# Side-chain recognition between a minibinder and a DinB-like protein

The target is a DinB-like domain-containing protein from *Sporosarcina*.

Target sequence: MATIQQLRLARMHTIGRVKRIEDAKWDVLPGEFNNNIRWHVGHIYVTMETLIQQALPSYEVVHPEWIPFFIDGTSPGDWGDDAPTSDVLLAAIRDQLNRIPNFLEGKMVGDAAEPLVIGDDIMTIGNIDDIVQFIAWHEGVHAGVIDALGKVS

Starting binder: KMTLRQALGAIIVYAMKQGVKSIEELIKLAAEKTDYSEEEFYRLKKRNPKLFERVFKFIFGKRRFFF

Co-folded model of the target and the binder:
């Protein structure tokens, strides 16, 4: 219960930060930043989809075509015109707020199918609940960068 | 119609489930499952080799998360 509430809180915070930012502003990339708002929103989305499936393989990734745009190490500089619009991404993260907690209901106890290894063996997260806690934390980190991008853009 | 990069993305999860073990197998599977040819995927690889390195590590690399 508490973990799913943290997941919801993290997403509601992200949505609150981006819902009034116009699409063109999502692509502003100030000089000290490696990625823009669009990338961070997409990264939050695909990280949640892929880590939930890693923990629970019965989960079907929605929008797998976005993976090569938003996984770690990608950047907006090589998207061309192919990245989703802000309206599409905003709808997707709103839909995740319903879909993912509903999927997780009754499934939070037990070992993840594939544990999450952090860095070079700094930490291994082996149960489903802790992976979902990591997802919520990870979103908060990127939502903080989104907030900073919004203030300086 | 999906772009070439989107088409590559659409088969990533399927490629992982199929146990694809090389970029050559990935491109063969991508061409089989999408409207794009192997040659088109090889041209994408030539234009953006870093993208293919990231996709390869995502599919075949040790499941590690870096901040």
């Amino acid at each position: 219960m508490a973990t799913i509430q943290q997941l919801r809180l993290a997403r509601m915070h992200t949505i609150g930060r981006v819902k009034r930012i116009e699409d063109a502003k999502w692509d502003v990339l100030p000089g000290e930043f490696n990625n823009n708002i669009r990338w961070h929103v997409g990264h939050i989305y695909v990280t949640m989809e892929t880590l939930i499936q890693q923990a629970l393989p019965s989960y079907e990734v929605v929008h797998p075509e976005w993976i090569p745009f938003f996984i770690d190490g990608t950047s907006p500089g090589d998207w061309g015109d192919d990245a989703p619009t802000s309206d599409v991404l905003l709808a997707a993260i709103r839909d995740q707020l319903n879909r993912i907690p509903n999927f997780l209901e009754g499934k939070m106890v037990g070992d993840a199918a594939e544990p999450l290894v952090i860095g070079d063996d700094i930490m291994t997260i082996g149960n489903i609940d802790d992976i979902v806690q990591f997802i919520a934390w990870h979103e908060g980190v990127h939502a903080g960068v989104i907030d900073a991008l919004g203030k300086v853009s | 119609k999906m772009t070439l990069r989107q088409a590559l993305g659409a088969i990533i999860v399927y490629a992982m489930k199929q146990g694809v073990k090389s970029i050559e197998e990935l491109i063969k599977l991508a061409a089989e499952k999408t409207d794009y040819s192997e040659e088109e995927f090889y041209r994408l690889k030539k234009r953006n080799p870093k993208l293919f390195e990231r996709v390869f590590k995502f599919i075949f690399g040790k499941r590690r998360f870096f901040f």

All structures and binding effects described here are computed predictions, not laboratory measurements.

## Helix 4 and the two ends of the binder

The first step is R54K, which according to the structural model decreases binding. Arginine and lysine at this helix 4 position both rest against target G73, but binder R5 loses its hydrogen bond to the backbone of target P68. The cost may therefore be indirect. The starting design remains the incumbent, the best design so far, on which the next mutation is made.

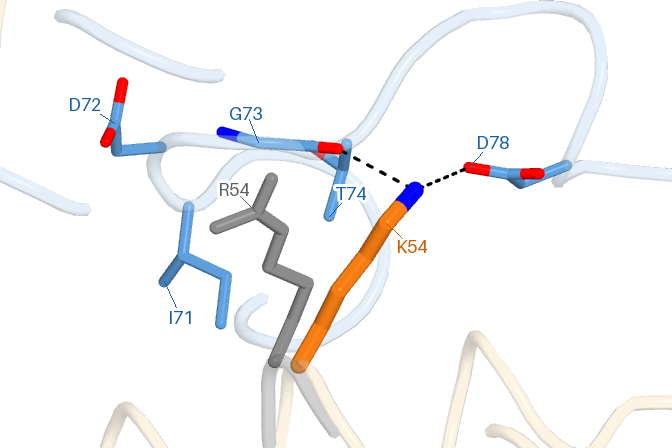
R54K near target G73, T74 and D78, with the old side chain in gray, the new one in orange and target residues in blue. Only one of the repeated predictions is pictured each time, with dashes for its possible hydrogen bonds; a bond that most other predictions lack is treated as absent in the text.

Variant F66D shows roughly unchanged predicted affinity. In the binder's C-terminal loop, the phenylalanine lies against target G119, whereas aspartate finds no lasting partner. Neighboring changes may balance out: binder F65 loses a backbone hydrogen bond to target V117, while binder F67 gains contact with target I122. The mutation is not kept.

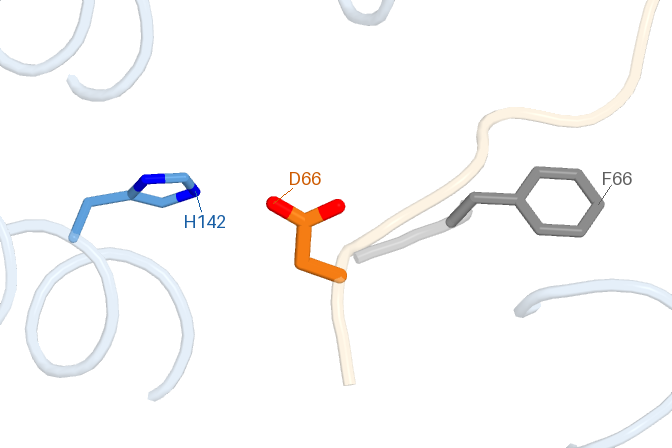
F66D near target H142, with the old binder superimposed on the new pose.

With R64Y, the modelled complex holds about as well as before. The loop arginine's salt bridge to target D121 disappears, but tyrosine hydrogen-bonds to target H43 and H138 and packs against F134. It also takes over the backbone bond to target V117 from binder F65. This looks like an even exchange, and the incumbent stays.

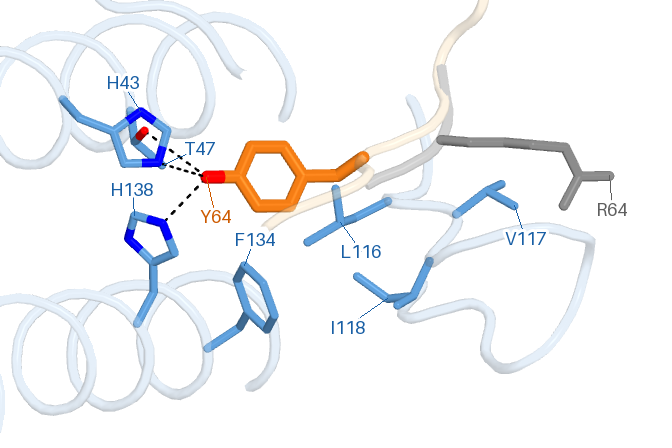
R64Y among target H43, V117, F134 and H138.

Within the binder's N-terminal loop, T3F decreases predicted affinity. Threonine both touches and hydrogen-bonds to target D82; phenylalanine, lacking a hydroxyl, only touches it. Target D78 also loses its salt bridge with binder R5 and its hydrogen bond with binder N48, suggesting that the ring disturbs a wider polar network. T3 is retained.

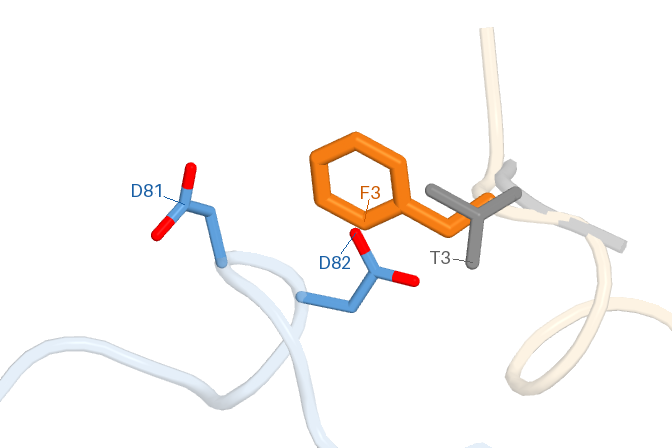
T3F beside target D81 and D82.

According to the model, R63G increases binding. The arginine, in the C-terminal loop, hydrogen-bonds to target Q54 and forms a salt bridge with target E114. Glycine gives up both and instead makes a backbone-to-backbone hydrogen bond with V117, in a target strand. Its conformational freedom plausibly lets the loop settle along that strand. The R63G design becomes the incumbent.

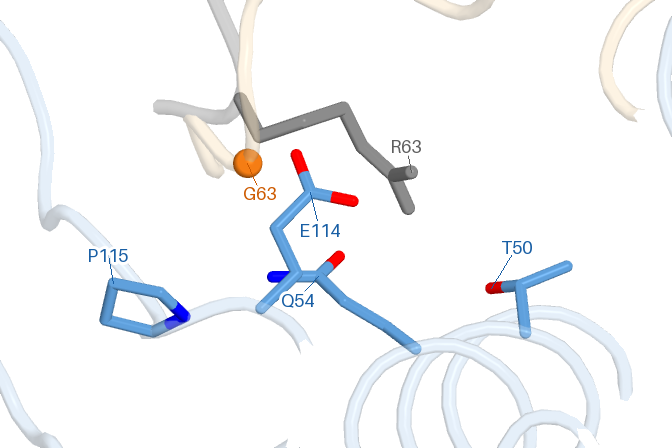
R63G with target T50, Q54, E114 and P115.

## The contacts of binder positions 58 and 48

Variant F58P suffers a large loss of predicted affinity and is discarded. In helix 4, the phenylalanine covers target T50, I67 and I71. The proline variant cannot be placed reliably on the target, so its contacts are unknown. Proline lacks a backbone amide hydrogen and probably disrupts the helix, besides removing the ring.

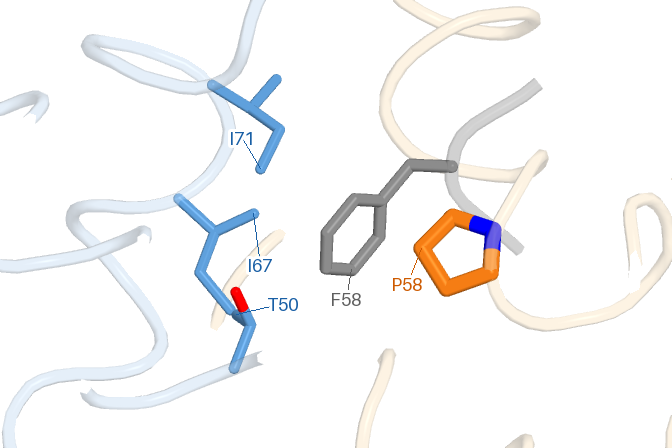
F58P with target T50, I67 and I71.

Owing to N48K, the complex is expected to weaken greatly. The loop asparagine's hydrogen bond to target D78 becomes a salt bridge, but binder R5 loses both its own bridge to D78 and its bond to the backbone of target P68. The two cations may be competing for one carboxylate. N48 stays.

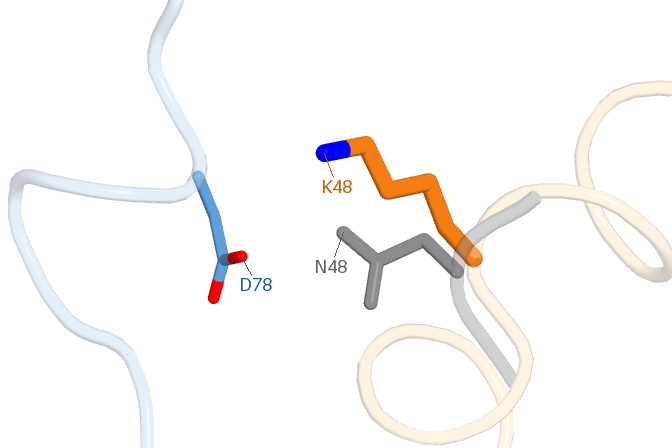
N48K beside target D78.

Within helix 4, F58L leaves predicted affinity about the same. Leucine keeps contact with target T50, lets go of I67 and I71, and bonds through its backbone to target Q54. Elsewhere, binder R5 loses its bridge to target D78, and binder Q6 its bond to target D82. New contacts may compensate, including a salt bridge from binder K17 to target E60. The ring appears replaceable, but the incumbent keeps it.

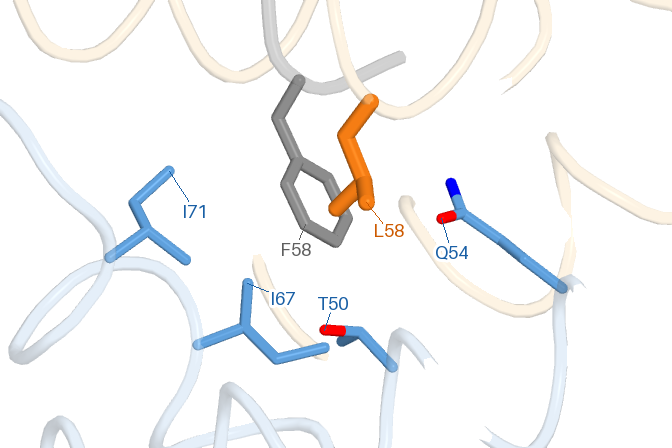
F58L with target T50, Q54, I67 and I71.

## Helix 1 and the C-terminal loop

The structural model indicates that G9N sharply decreases binding. This helix 1 glycine only grazes target P64, E65 and P68, and the variant yields no trustworthy bound arrangement. A likely reason is that the helix passes too close to the target to accommodate asparagine. Glycine is retained.

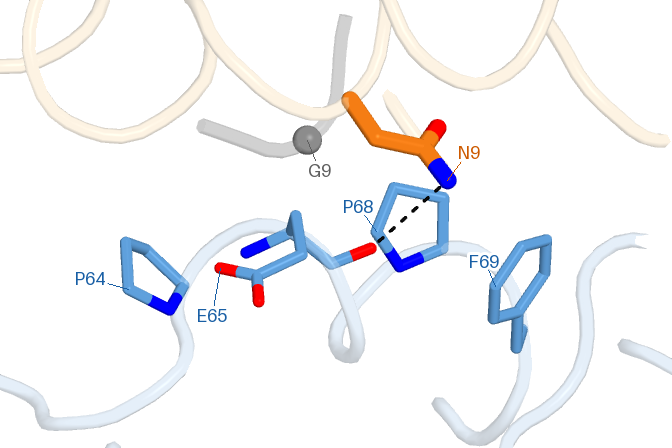
G9N near target P64, E65, P68 and F69.

Variant F66H is at approximate parity in predicted affinity and is not adopted. In the incumbent, F66 touches target D72 and G119; histidine keeps only G119. Together with the earlier aspartate result, this suggests that the side chain at this loop position matters little.

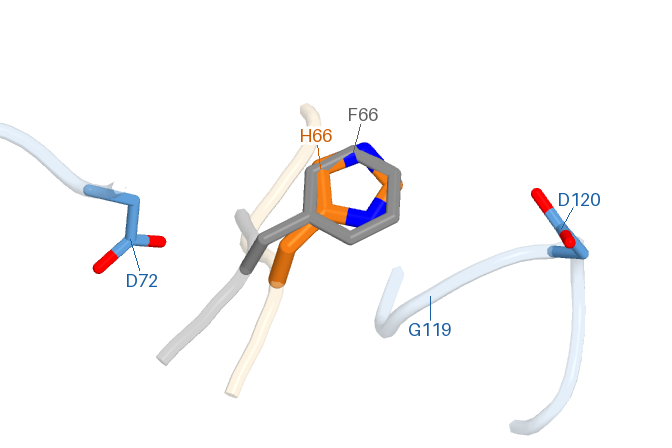
F66H with target D72, G119 and D120.

Owing to R5K, the modelled complex weakens. Lysine in helix 1 preserves the packing against target P68 and F69 and the hydrogen bond to the D78 backbone. It loses the D78 salt bridge and the bond to the P68 backbone, and binder N48 also releases D78. Arginine's broad guanidinium group can engage several acceptors together, apparently in a way that lysine's amine cannot match. R5 stays.

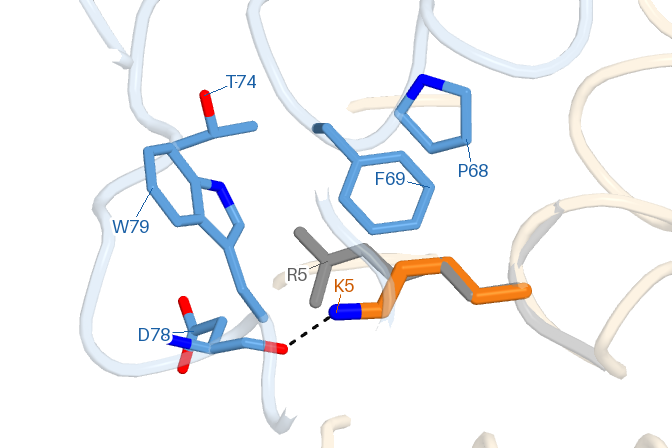
R5K among target P68, F69, D78 and W79.

Within helix 1, I12V hardly alters predicted affinity. Isoleucine reaches target I67 and P68, and the shorter valine only I67. Binder V55 now meets target P68 and binder M16 meets target Q54, perhaps making up the difference. The incumbent is unchanged.

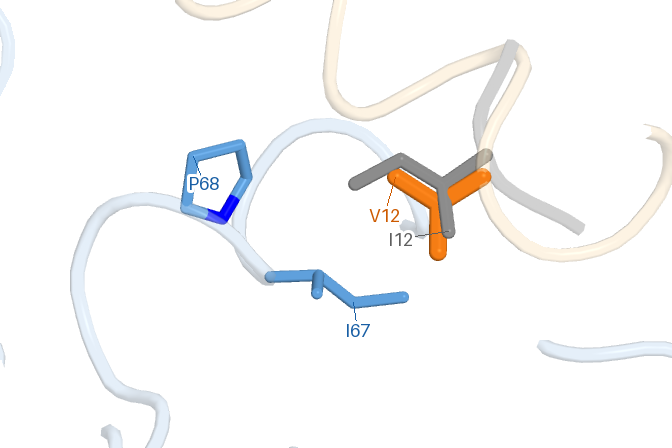
I12V beside target I67 and P68.

According to the structural model, A10T greatly increases binding. Alanine in helix 1 merely brushes target P64 and E65, whereas threonine packs against E65. Binder V13 also gains contact with target Q53, while binder M2 leaves E65. The larger side chain may fill spare room, although these modest changes do not fully explain the size of the gain. A10T joins R63G in the incumbent.

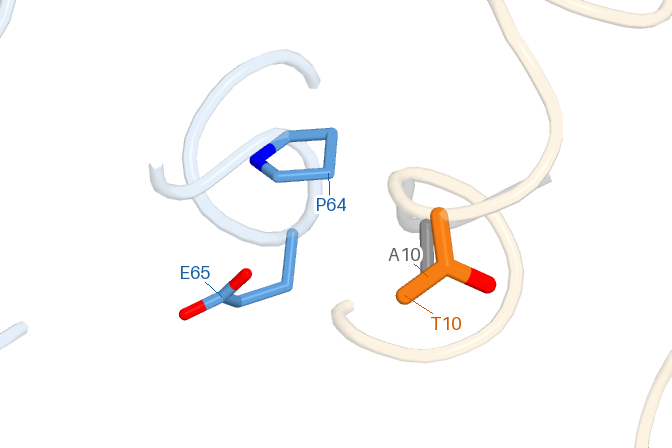
A10T beside target P64 and E65.

Variant Q6N shows a large predicted affinity loss and is set aside. Both amides lie against target E65 and F69, but glutamine hydrogen-bonds to the backbone of target D82, while the shorter asparagine bonds to that of E65. Binder T3 gains a bond to D82 without rescuing the design. Reach probably matters here, though F58L loses the same glutamine bond at no net cost, so the explanation is incomplete.

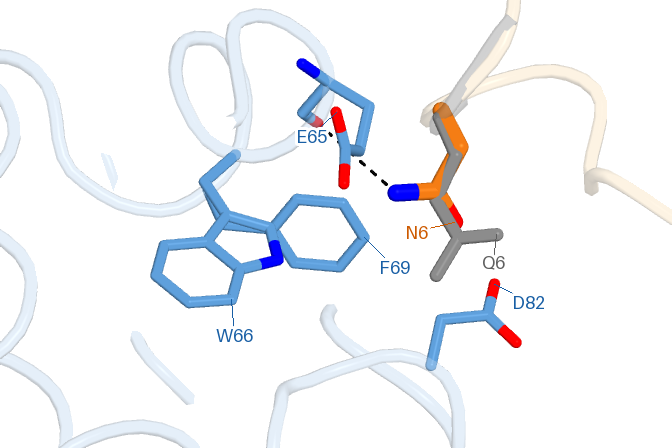
Q6N with target E65, W66, F69 and D82.

With R5Y, the computed complex weakens severely. Tyrosine maintains the packing against target P68 and F69 and the bond to the P68 backbone, but neither the salt bridge nor the hydrogen bond to D78. Binder V13 also loses target Q53. As with lysine, reproducing only part of arginine's role seems insufficient, and the mutation is rejected.

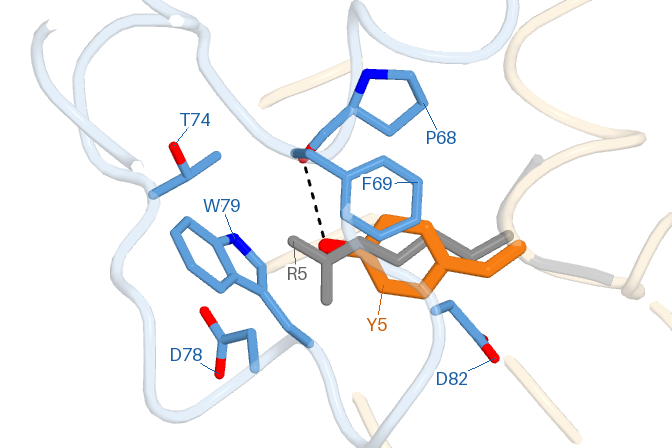
R5Y among target P68, F69, D78 and D82.

Within the C-terminal loop, K62Y has no clear effect on predicted affinity. The incumbent's lysine rests against target E114. Tyrosine does likewise and adds target Q54, while binder F65 loses contact with target L51. A positive charge seems unnecessary here, but the mutation brings no advantage and is not carried forward.

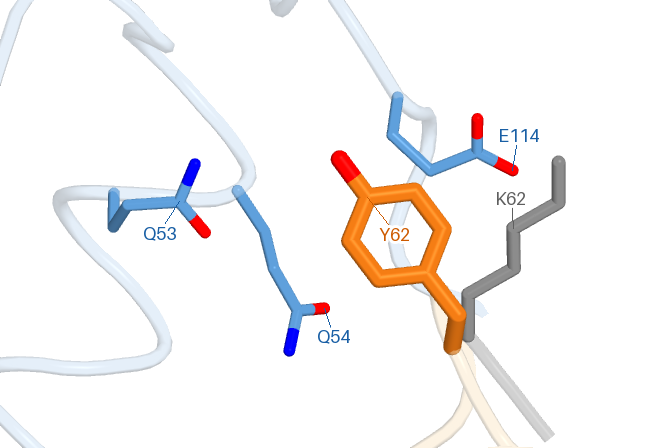
K62Y near target Q53, Q54 and E114.

In the model, L8K decreases binding by a wide margin. The helix 1 leucine makes only a glancing contact with target P68, and no dependable complex emerges for lysine, so contacts do not explain the loss. Leucine may support the binder's own hydrophobic packing, where a charge would be costly. L8 stays.

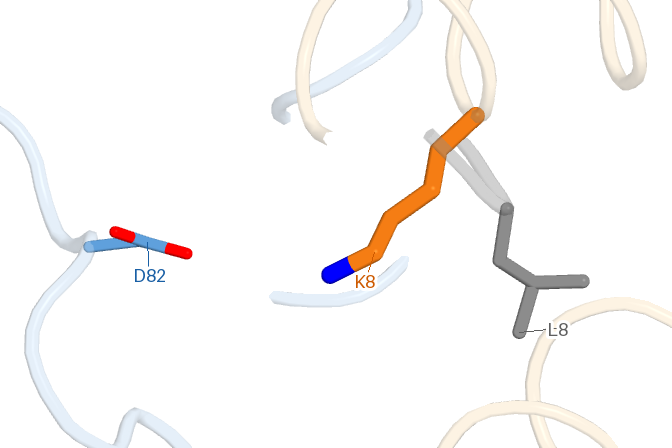
L8K with target D82.

## The interface as a whole

The best design is A10T+R63G, which has a confidently modelled interface and is predicted to bind far better than the starting binder.

Final binder: KMTLRQALGTIIVYAMKQGVKSIEELIKLAAEKTDYSEEEFYRLKKRNPKLFERVFKFIFGKGRFFF

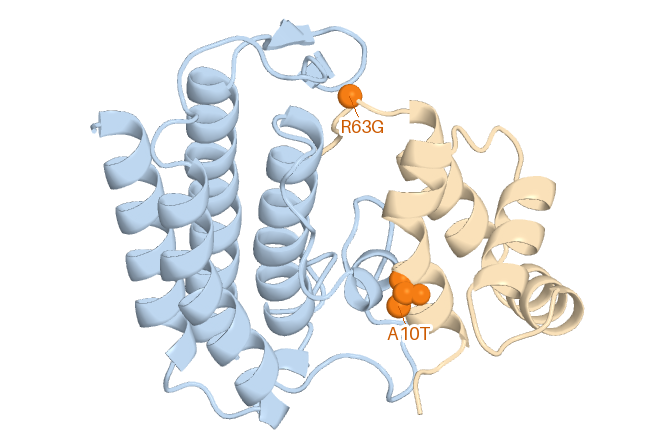
The final complex, with the target in pale blue, the binder in pale orange and the side chains that differ from the start as orange spheres.

The predictions favor a binder whose helix 1 fits closely against the target's P64 to F69 surface and makes polar contacts with target D78 and D82. On the binder, this calls for arginine at position 5, glutamine at 6, glycine at 9 and threonine at 10, supported by the neutral polar residues T3 and N48. Hydrophobic side chains at binder positions 12 and 58 cover the patch around target T50 and I67, with valine and leucine, respectively, as tolerated alternatives.

In the binder's C-terminal loop, the predictions favor glycine at 63 and backbone pairing with target V117 and G119. Binder F65 and F67 pack around target F134, W137 and H138, although neither is tested by mutation. Positions 62, 64 and 66 accept the replacements tried.

The binder changes to avoid are proline at 58, a bulky ring at 3, lysine at 8, 48 or 54, asparagine at 6 or 9, and lysine or tyrosine at 5. Near the target's acidic loop, preserving a charge or an amide is not enough to preserve predicted binding: the length and shape of the side chain appear to matter too.